The target was a peptidase from an unclassified Pseudomonas, with the sequence: MPFTQLNQELRHDLKQAADLLNWCGVDLSKLSVRLSEAGREEDAQEALRIAQALQETEDKLTEYADEVRVGRIVRGKAE

The starting binder was a nanobody, numbered sequentially along its chain: QVQLQESGGGLVQAGDSLRLSCAASGRTSIIKGMGWFRQAPGKEREFVAASGQGTVYADSVKGRFTISRNNAKNTVYLQMNSLKPEDTAVYYCVAVKLRYVSEYVPLSSADYWGQGTQVTVSS

Structure prediction before any mutation:
Amino acid sequence: MPFTQLNQELRHDLKQAADLLNWCGVDLSKLSVRLSEAGREEDAQEALRIAQALQETEDKLTEYADEVRVGRIVRGKAE
Amino acid sequence: QVQLQESGGGLVQAGDSLRLSCAASGRTSIIKGMGWFRQAPGKEREFVAASGQGTVYADSVKGRFTISRNNAKNTVYLQMNSLKPEDTAVYYCVAVKLRYVSEYVPLSSADYWGQGTQVTVSS
């Protein structure tokens, strides 16, 4: 599928947002370890629940970026 | 939901190698990572290694143990080289639904556990 500049920009933005979510999930996992080591198990579990939500959103953004790549999502021109 | 079955444990001598296997069955599509914990007699369970988004090892096994996966078979392997008596433990296969564990798999994030396989290293 031919890529327009708008589609290339959209795919790039989606991938960058997904990468940010991945980074946040990793940091939350590290925080969960520190909380658990400090005996704060409820807080550690909360961090993991937030990381689960980030994982779900990262998966969606990655899927959208792939749909842009193959032409199933097309960004129209702005006026 | 997910069942994990370990194999490959046994009695070996210090310096020997041993390879553990763990096969996952059931709803394996929810698994984002697999790994190993171990528990020596009278001690708490401790993290050994995990493979998911990345690969992580406990400091005590780095350079001696290698984790690998066959995703088509939903199987994880632990190659244990240069075994020491302090490696003696029950080794548990674990599976996680969260892929972000990158430096260490917390005990609380291991969603599924196998029954364990005994590894004994004599001096």

All structures and binding effects below, however plausible, were computed rather than measured.

The first mutant combined R99Y and S109T in the binder's CDR3 loop. R99 had contacted target Q55 and formed salt bridges with E58 and D59, while S109 grazed target L48. The modelled interaction weakened, and no reliable pose emerged. Losing a positive charge beside two acidic residues was a plausible cause.

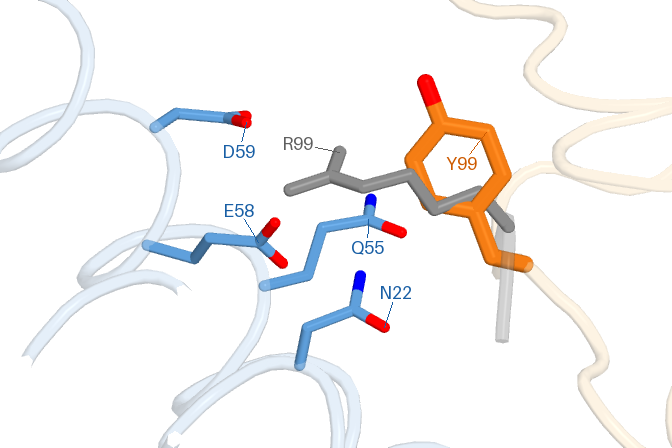
R99Y overlaid on the earlier pose, with the old side chain gray, the new one orange and target N22, Q55, E58 and D59 blue. In every panel, a dashed line is a polar contact in that particular model; the text follows the consensus of the predictions, so the two can differ.

Y100M and Y104M replaced two binder tyrosines. Y100 had packed against target N22, G25, V26, A51 and Q55 and hydrogen-bonded to Q55 and E58; Y104 lay against target V33. The calculation disfavored the pair and left the pose uncertain, perhaps because methionine offers neither a ring nor a hydroxyl.

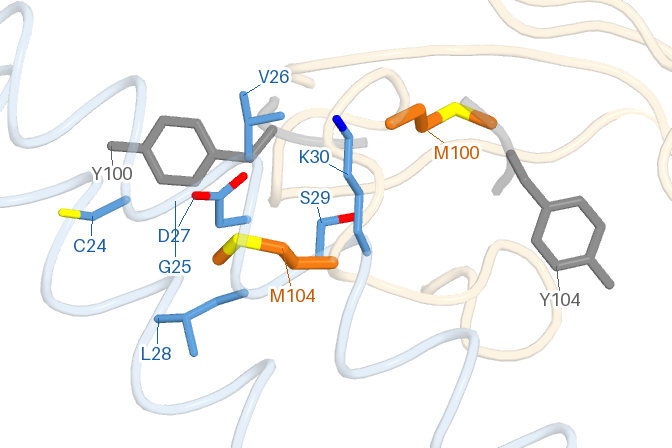
Y100M and Y104M overlaid on the earlier pose, beside target C24 through K30.

P106I and S108H altered a proline resting on target V33 and a serine hydrogen-bonded to target Q45. Predicted affinity increased, making this the running best. I106 made no stable contact, and H108 only brushed target E41, Q45 and L48. The benefit may have come from a shift in pose, which brought binder R99 to target N22 and binder Y100 onto target S29 and K30.

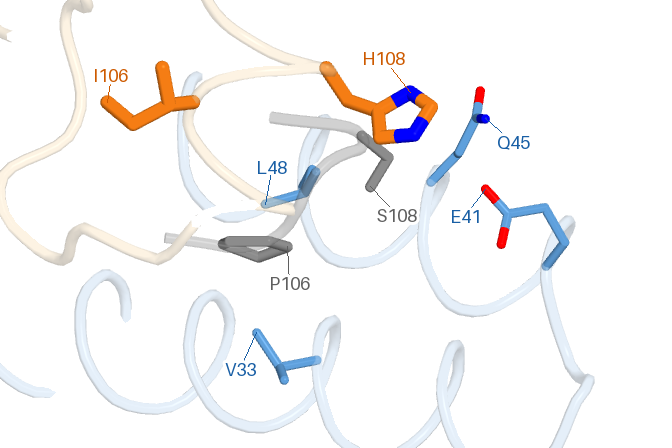
P106I and S108H with target V33, E41, Q45 and L48.

Y100M, Y104H and V105L followed. Besides the new packing of binder Y100, Y104 now lay against target S32, S36, E41, A44 and L48, hydrogen-bonding to E41, and V105 touched target L48. The combination was computed to be highly unfavorable and gave no dependable pose, possibly through loss of both tyrosines' packing.

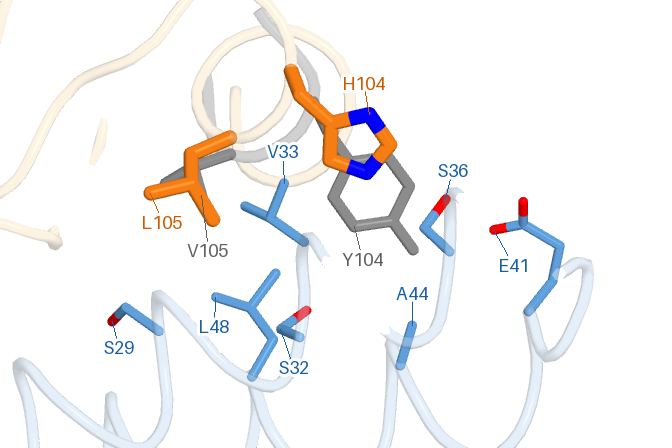
Y104H and V105L amid target S32, S36, E41, A44 and L48.

Y104N exchanged the same broadly packed tyrosine, while S109R enlarged the serine bordering target L48. Predicted affinity fell sharply, and the binder could not be placed with confidence. Asparagine was probably too small to cover the tyrosine's site.

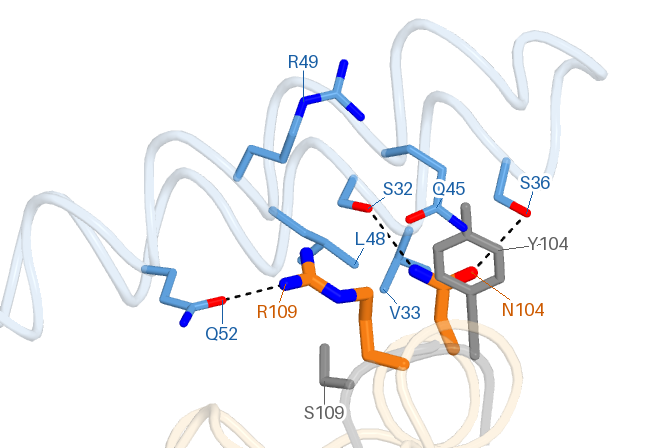
Y104N and S109R with target S32, S36, L48, R49 and Q52.

H108K and S109T changed two residues in light contact with target L48, the histidine also skimming E41 and Q45. They were predicted to be tolerated, leaving the running best unchanged. Both new side chains packed against target L48, and K108 formed a salt bridge with target E41, so added contacts did not ensure a gain.

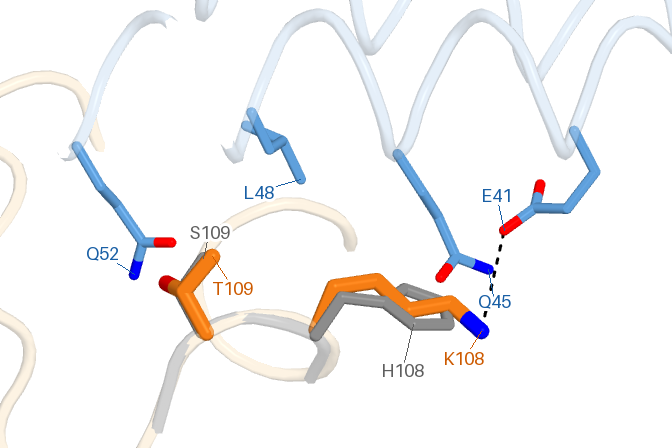
H108K and S109T with target E41, Q45, L48 and Q52.

S102Q altered a serine grazing target V33, and Y104K replaced the ring bonded to target E41. The modelled interaction became weaker. In a shifted pose, Q102 brushed target V26 and K30, while K104 met target V33 and paired with E37. This salt bridge apparently could not replace the ring's packing.

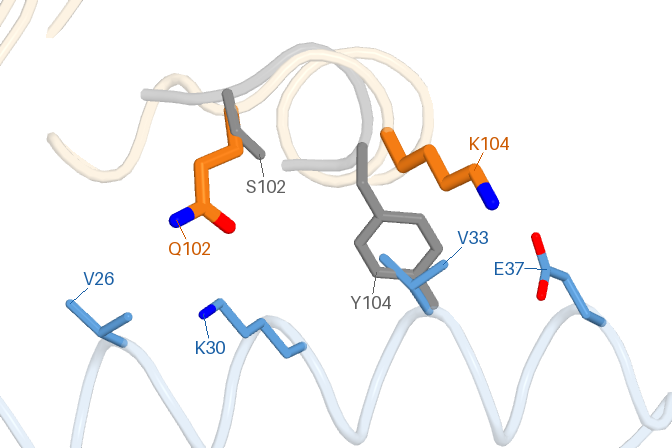
S102Q and Y104K near target V26, K30, V33 and E37, with the old binder overlaid on the new pose.

Next came V96S, at a position without stable target contact, and K97R, at a lysine just reaching target Q52 and Q55. The calculation favored this mutant, which became the running best. S96 stayed out of contact, but R97 packed against target Q52 and formed a salt bridge with E56. Arginine's longer reach may have helped, although it was not tested alone.

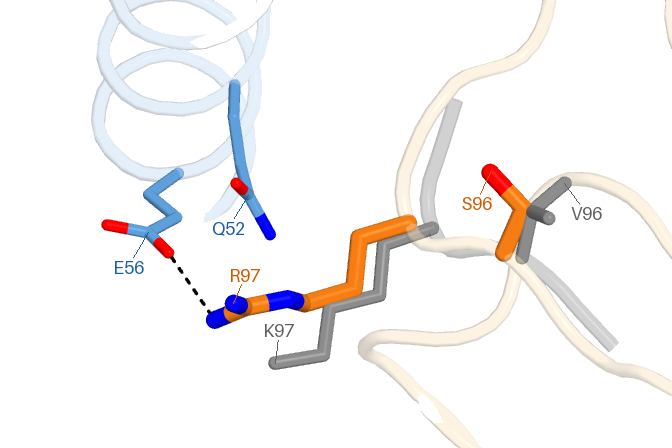
V96S and K97R with target Q52 and E56.

L98N and Y104R replaced a leucine lying on target A51 and Q52 and the tyrosine now hydrogen-bonded to target E41 and Q45. Together they were predicted to be severely damaging. N98 hydrogen-bonded to target S29 and Q55, and R104 touched target V33 and paired with E37. Polar contacts again seemed a poor exchange for nonpolar packing.

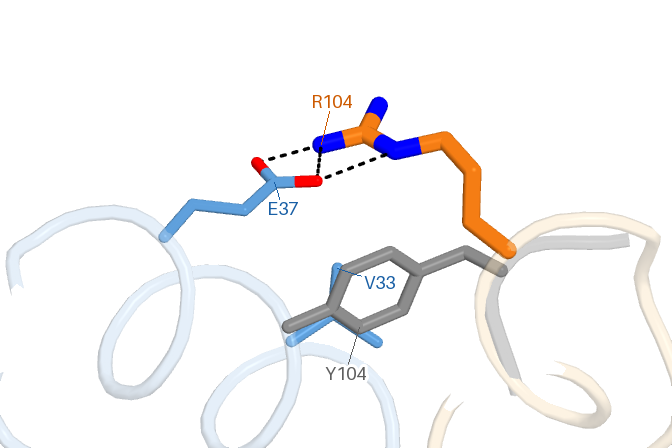
Y104R near target V33 and E37, with the old binder overlaid on the new pose.

Q53M, in CDR2, and V105H changed residues packed against target V26 and L48, respectively. Predicted affinity decreased greatly. M53 only grazed target N22 and V26, while H105 kept the contact with target L48 and hydrogen-bonded to S29 and S32. The bulkier histidine may have displaced the loop, since binder R97 lost its salt bridge to target E56 and binder L98 left target A51.

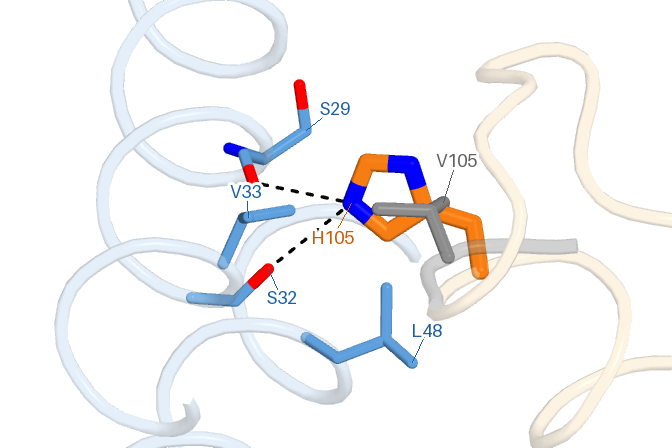
V105H with target S29, S32, V33 and L48.

L98F enlarged the leucine on target A51 and Q52, while Y100N shortened the tyrosine on target V26, S29 and K30. The calculation strongly disfavored them. F98 kept the leucine's partners and added target Q55, whereas N100 scarcely reached target G25, V26 and S29, suggesting that the missing tyrosine ring contributed.

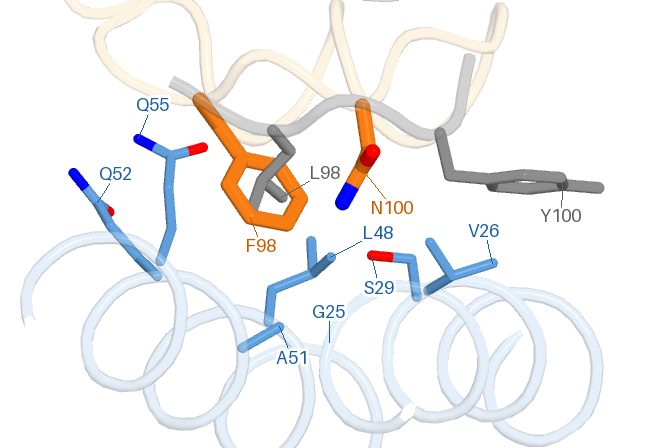
L98F and Y100N with target V26, S29, A51, Q52 and Q55.

L98R, R99E and Y100L changed those same two residues and the intervening arginine, which had bonded to target N22, Q55 and E58. The modelled interaction became far weaker, with no reliable pose. Placing a glutamate near target E58 plausibly added repulsion to the disrupted packing.

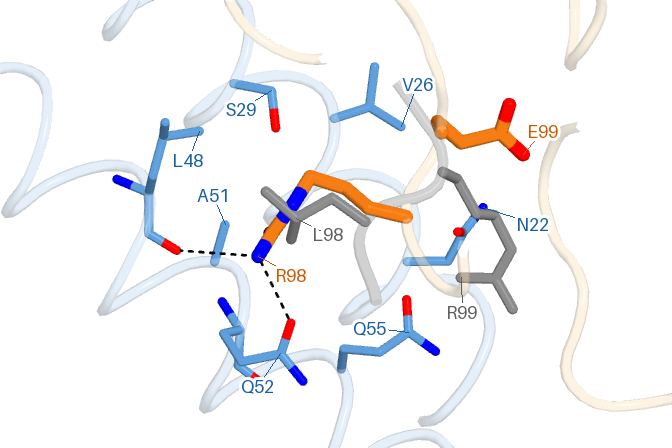
L98R and R99E with target N22, V26, A51, Q52 and Q55.

L98N was then paired with V105L, altering the binder's contacts with target A51, Q52 and L48. This was computed to be very unfavorable, and the pose was unresolved. Both interface tyrosines remained, so they appeared insufficient without suitable aliphatic neighbors.

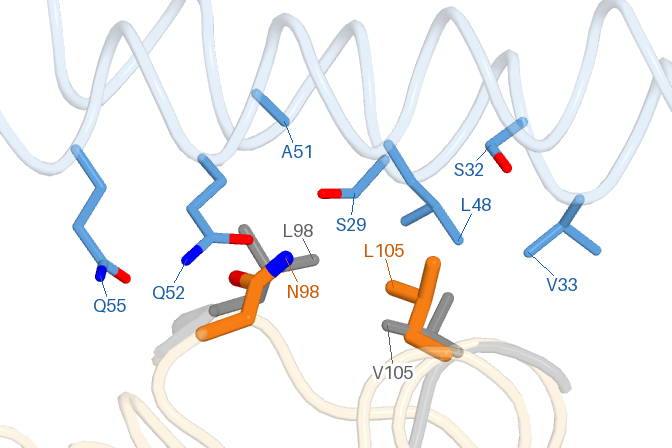
L98N and V105L with target S29, L48, A51 and Q52.

R97E, Y100D and Y104P replaced the arginine paired with target E56 and the tyrosines spanning target V26 to Q45. Predicted affinity dropped steeply, and no convincing placement was found. Charge reversal, loss of both rings and proline's backbone constraint could each have contributed.

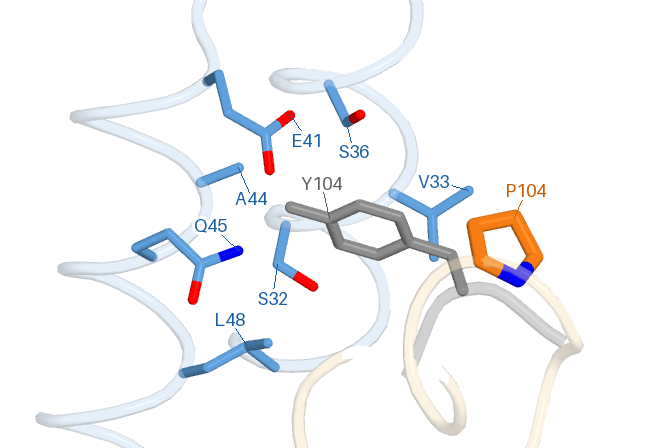
Y104P overlaid on the earlier pose, beside target S32, V33, S36, E41 and Q45.

G33I, in CDR1, joined L107R and S109A at binder positions that all lacked stable target contacts. The set was predicted to be advantageous and became the running best. Of the three, only A109 engaged the target, at L48 and Q52, where a small nonpolar group plausibly fitted well. Binder R27 also gained a salt bridge with target E63, and binder I30 settled against target D59, suggesting indirect effects.

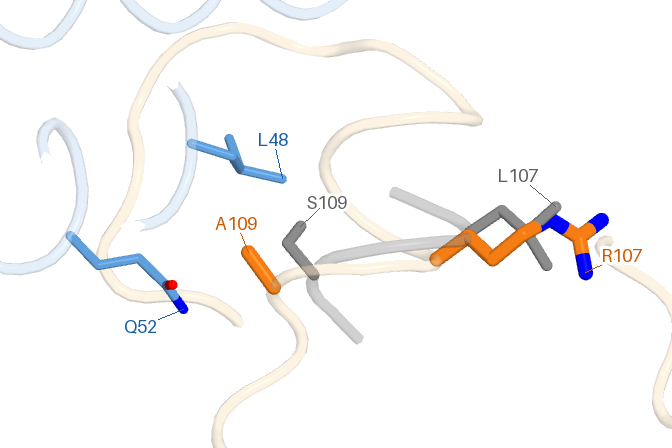
L107R and S109A with target L48 and Q52.

R27Y replaced the arginine newly paired with target E63, and H108Q the histidine skimming target E41, Q45, L48 and Q52. The calculation disfavored this mutant. Q108 hydrogen-bonded to target Q45 and packed against L48, but Y27 found no lasting partner, and binder R97 lost a salt bridge to target D59. Poorer charge pairing probably outweighed the gains.

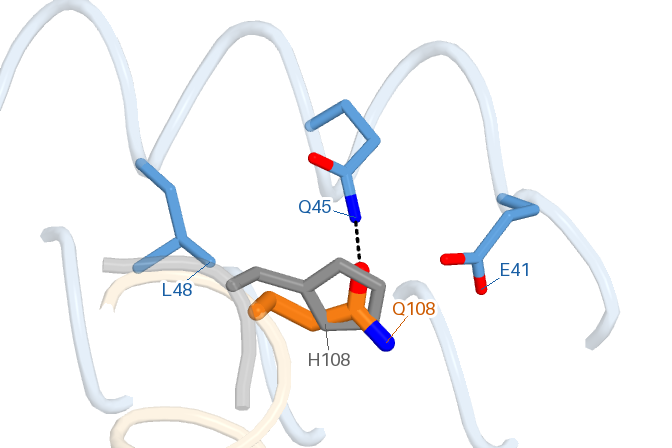
H108Q with target E41, Q45 and L48.

R97Y and V105L changed the arginine engaging target E56 and D59 and the valine on target L48. They were predicted to be highly damaging and yielded no trustworthy pose. Lost charge, crowding by leucine, or both may have been responsible.

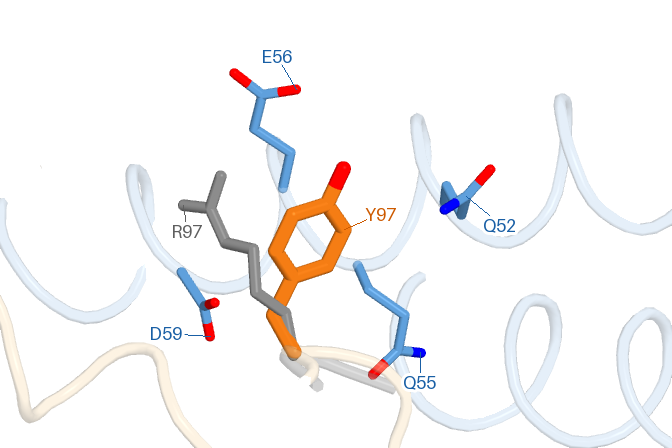
R97Y with target Q52, Q55, E56 and D59.

L98I reshaped the leucine against target L48, A51, Q52 and Q55, and S102G removed the side chain grazing target V33. The modelled interaction weakened greatly. I98 retained all those partners except L48, and G102 made no stable contact. These modest changes did not explain so large an effect, though glycine may have loosened the loop.

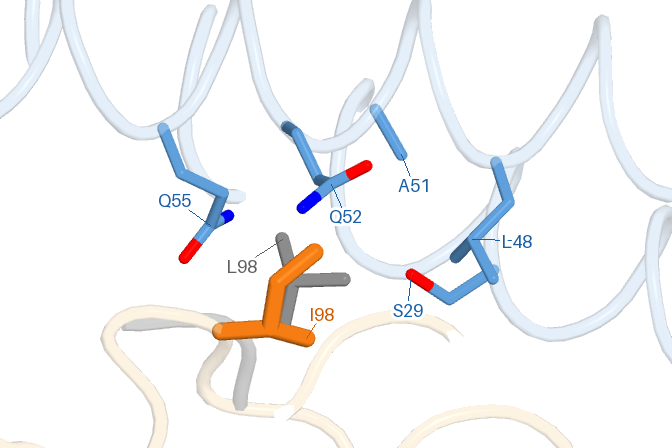
L98I with target S29, L48, A51, Q52 and Q55.

The overall best design carried G33I, V96S, K97R, P106I, L107R, S108H and S109A. Its predicted affinity was far above that of the starting nanobody, and its interface was modelled with moderate confidence. Its sequence was: QVQLQESGGGLVQAGDSLRLSCAASGRTSIIKIMGWFRQAPGKEREFVAASGQGTVYADSVKGRFTISRNNAKNTVYLQMNSLKPEDTAVYYCVASRLRYVSEYVIRHAADYWGQGTQVTVSS

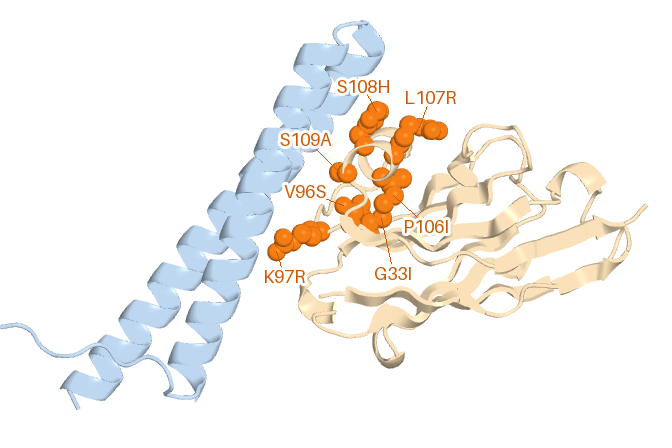
The final complex, with the target pale blue, the binder pale orange and the side chains that differ from the start as orange spheres.

Overall, the predictions favored a CDR3 that laid aromatic and aliphatic side chains across the target's helices: Y100 on target S29, K30 and V33; Y104 across target S32 to L48, with a hydrogen bond to E41; L98 on target L48, A51, Q52 and Q55; and the small V105 and A109 against target L48. Around this core they favored positive charges, with binder R99 meeting target E58, binder R97 and K32 meeting target D59, and binder R27 meeting target E63. Binder position 108 accepted histidine or lysine. The calculation disfavored every mutant that removed either tyrosine, replaced L98 or V105 even conservatively, or took the positive charge from binder position 27, 97 or 99, whatever polar contacts it gained. Because substitutions always came in groups, the preference at each position remained an inference.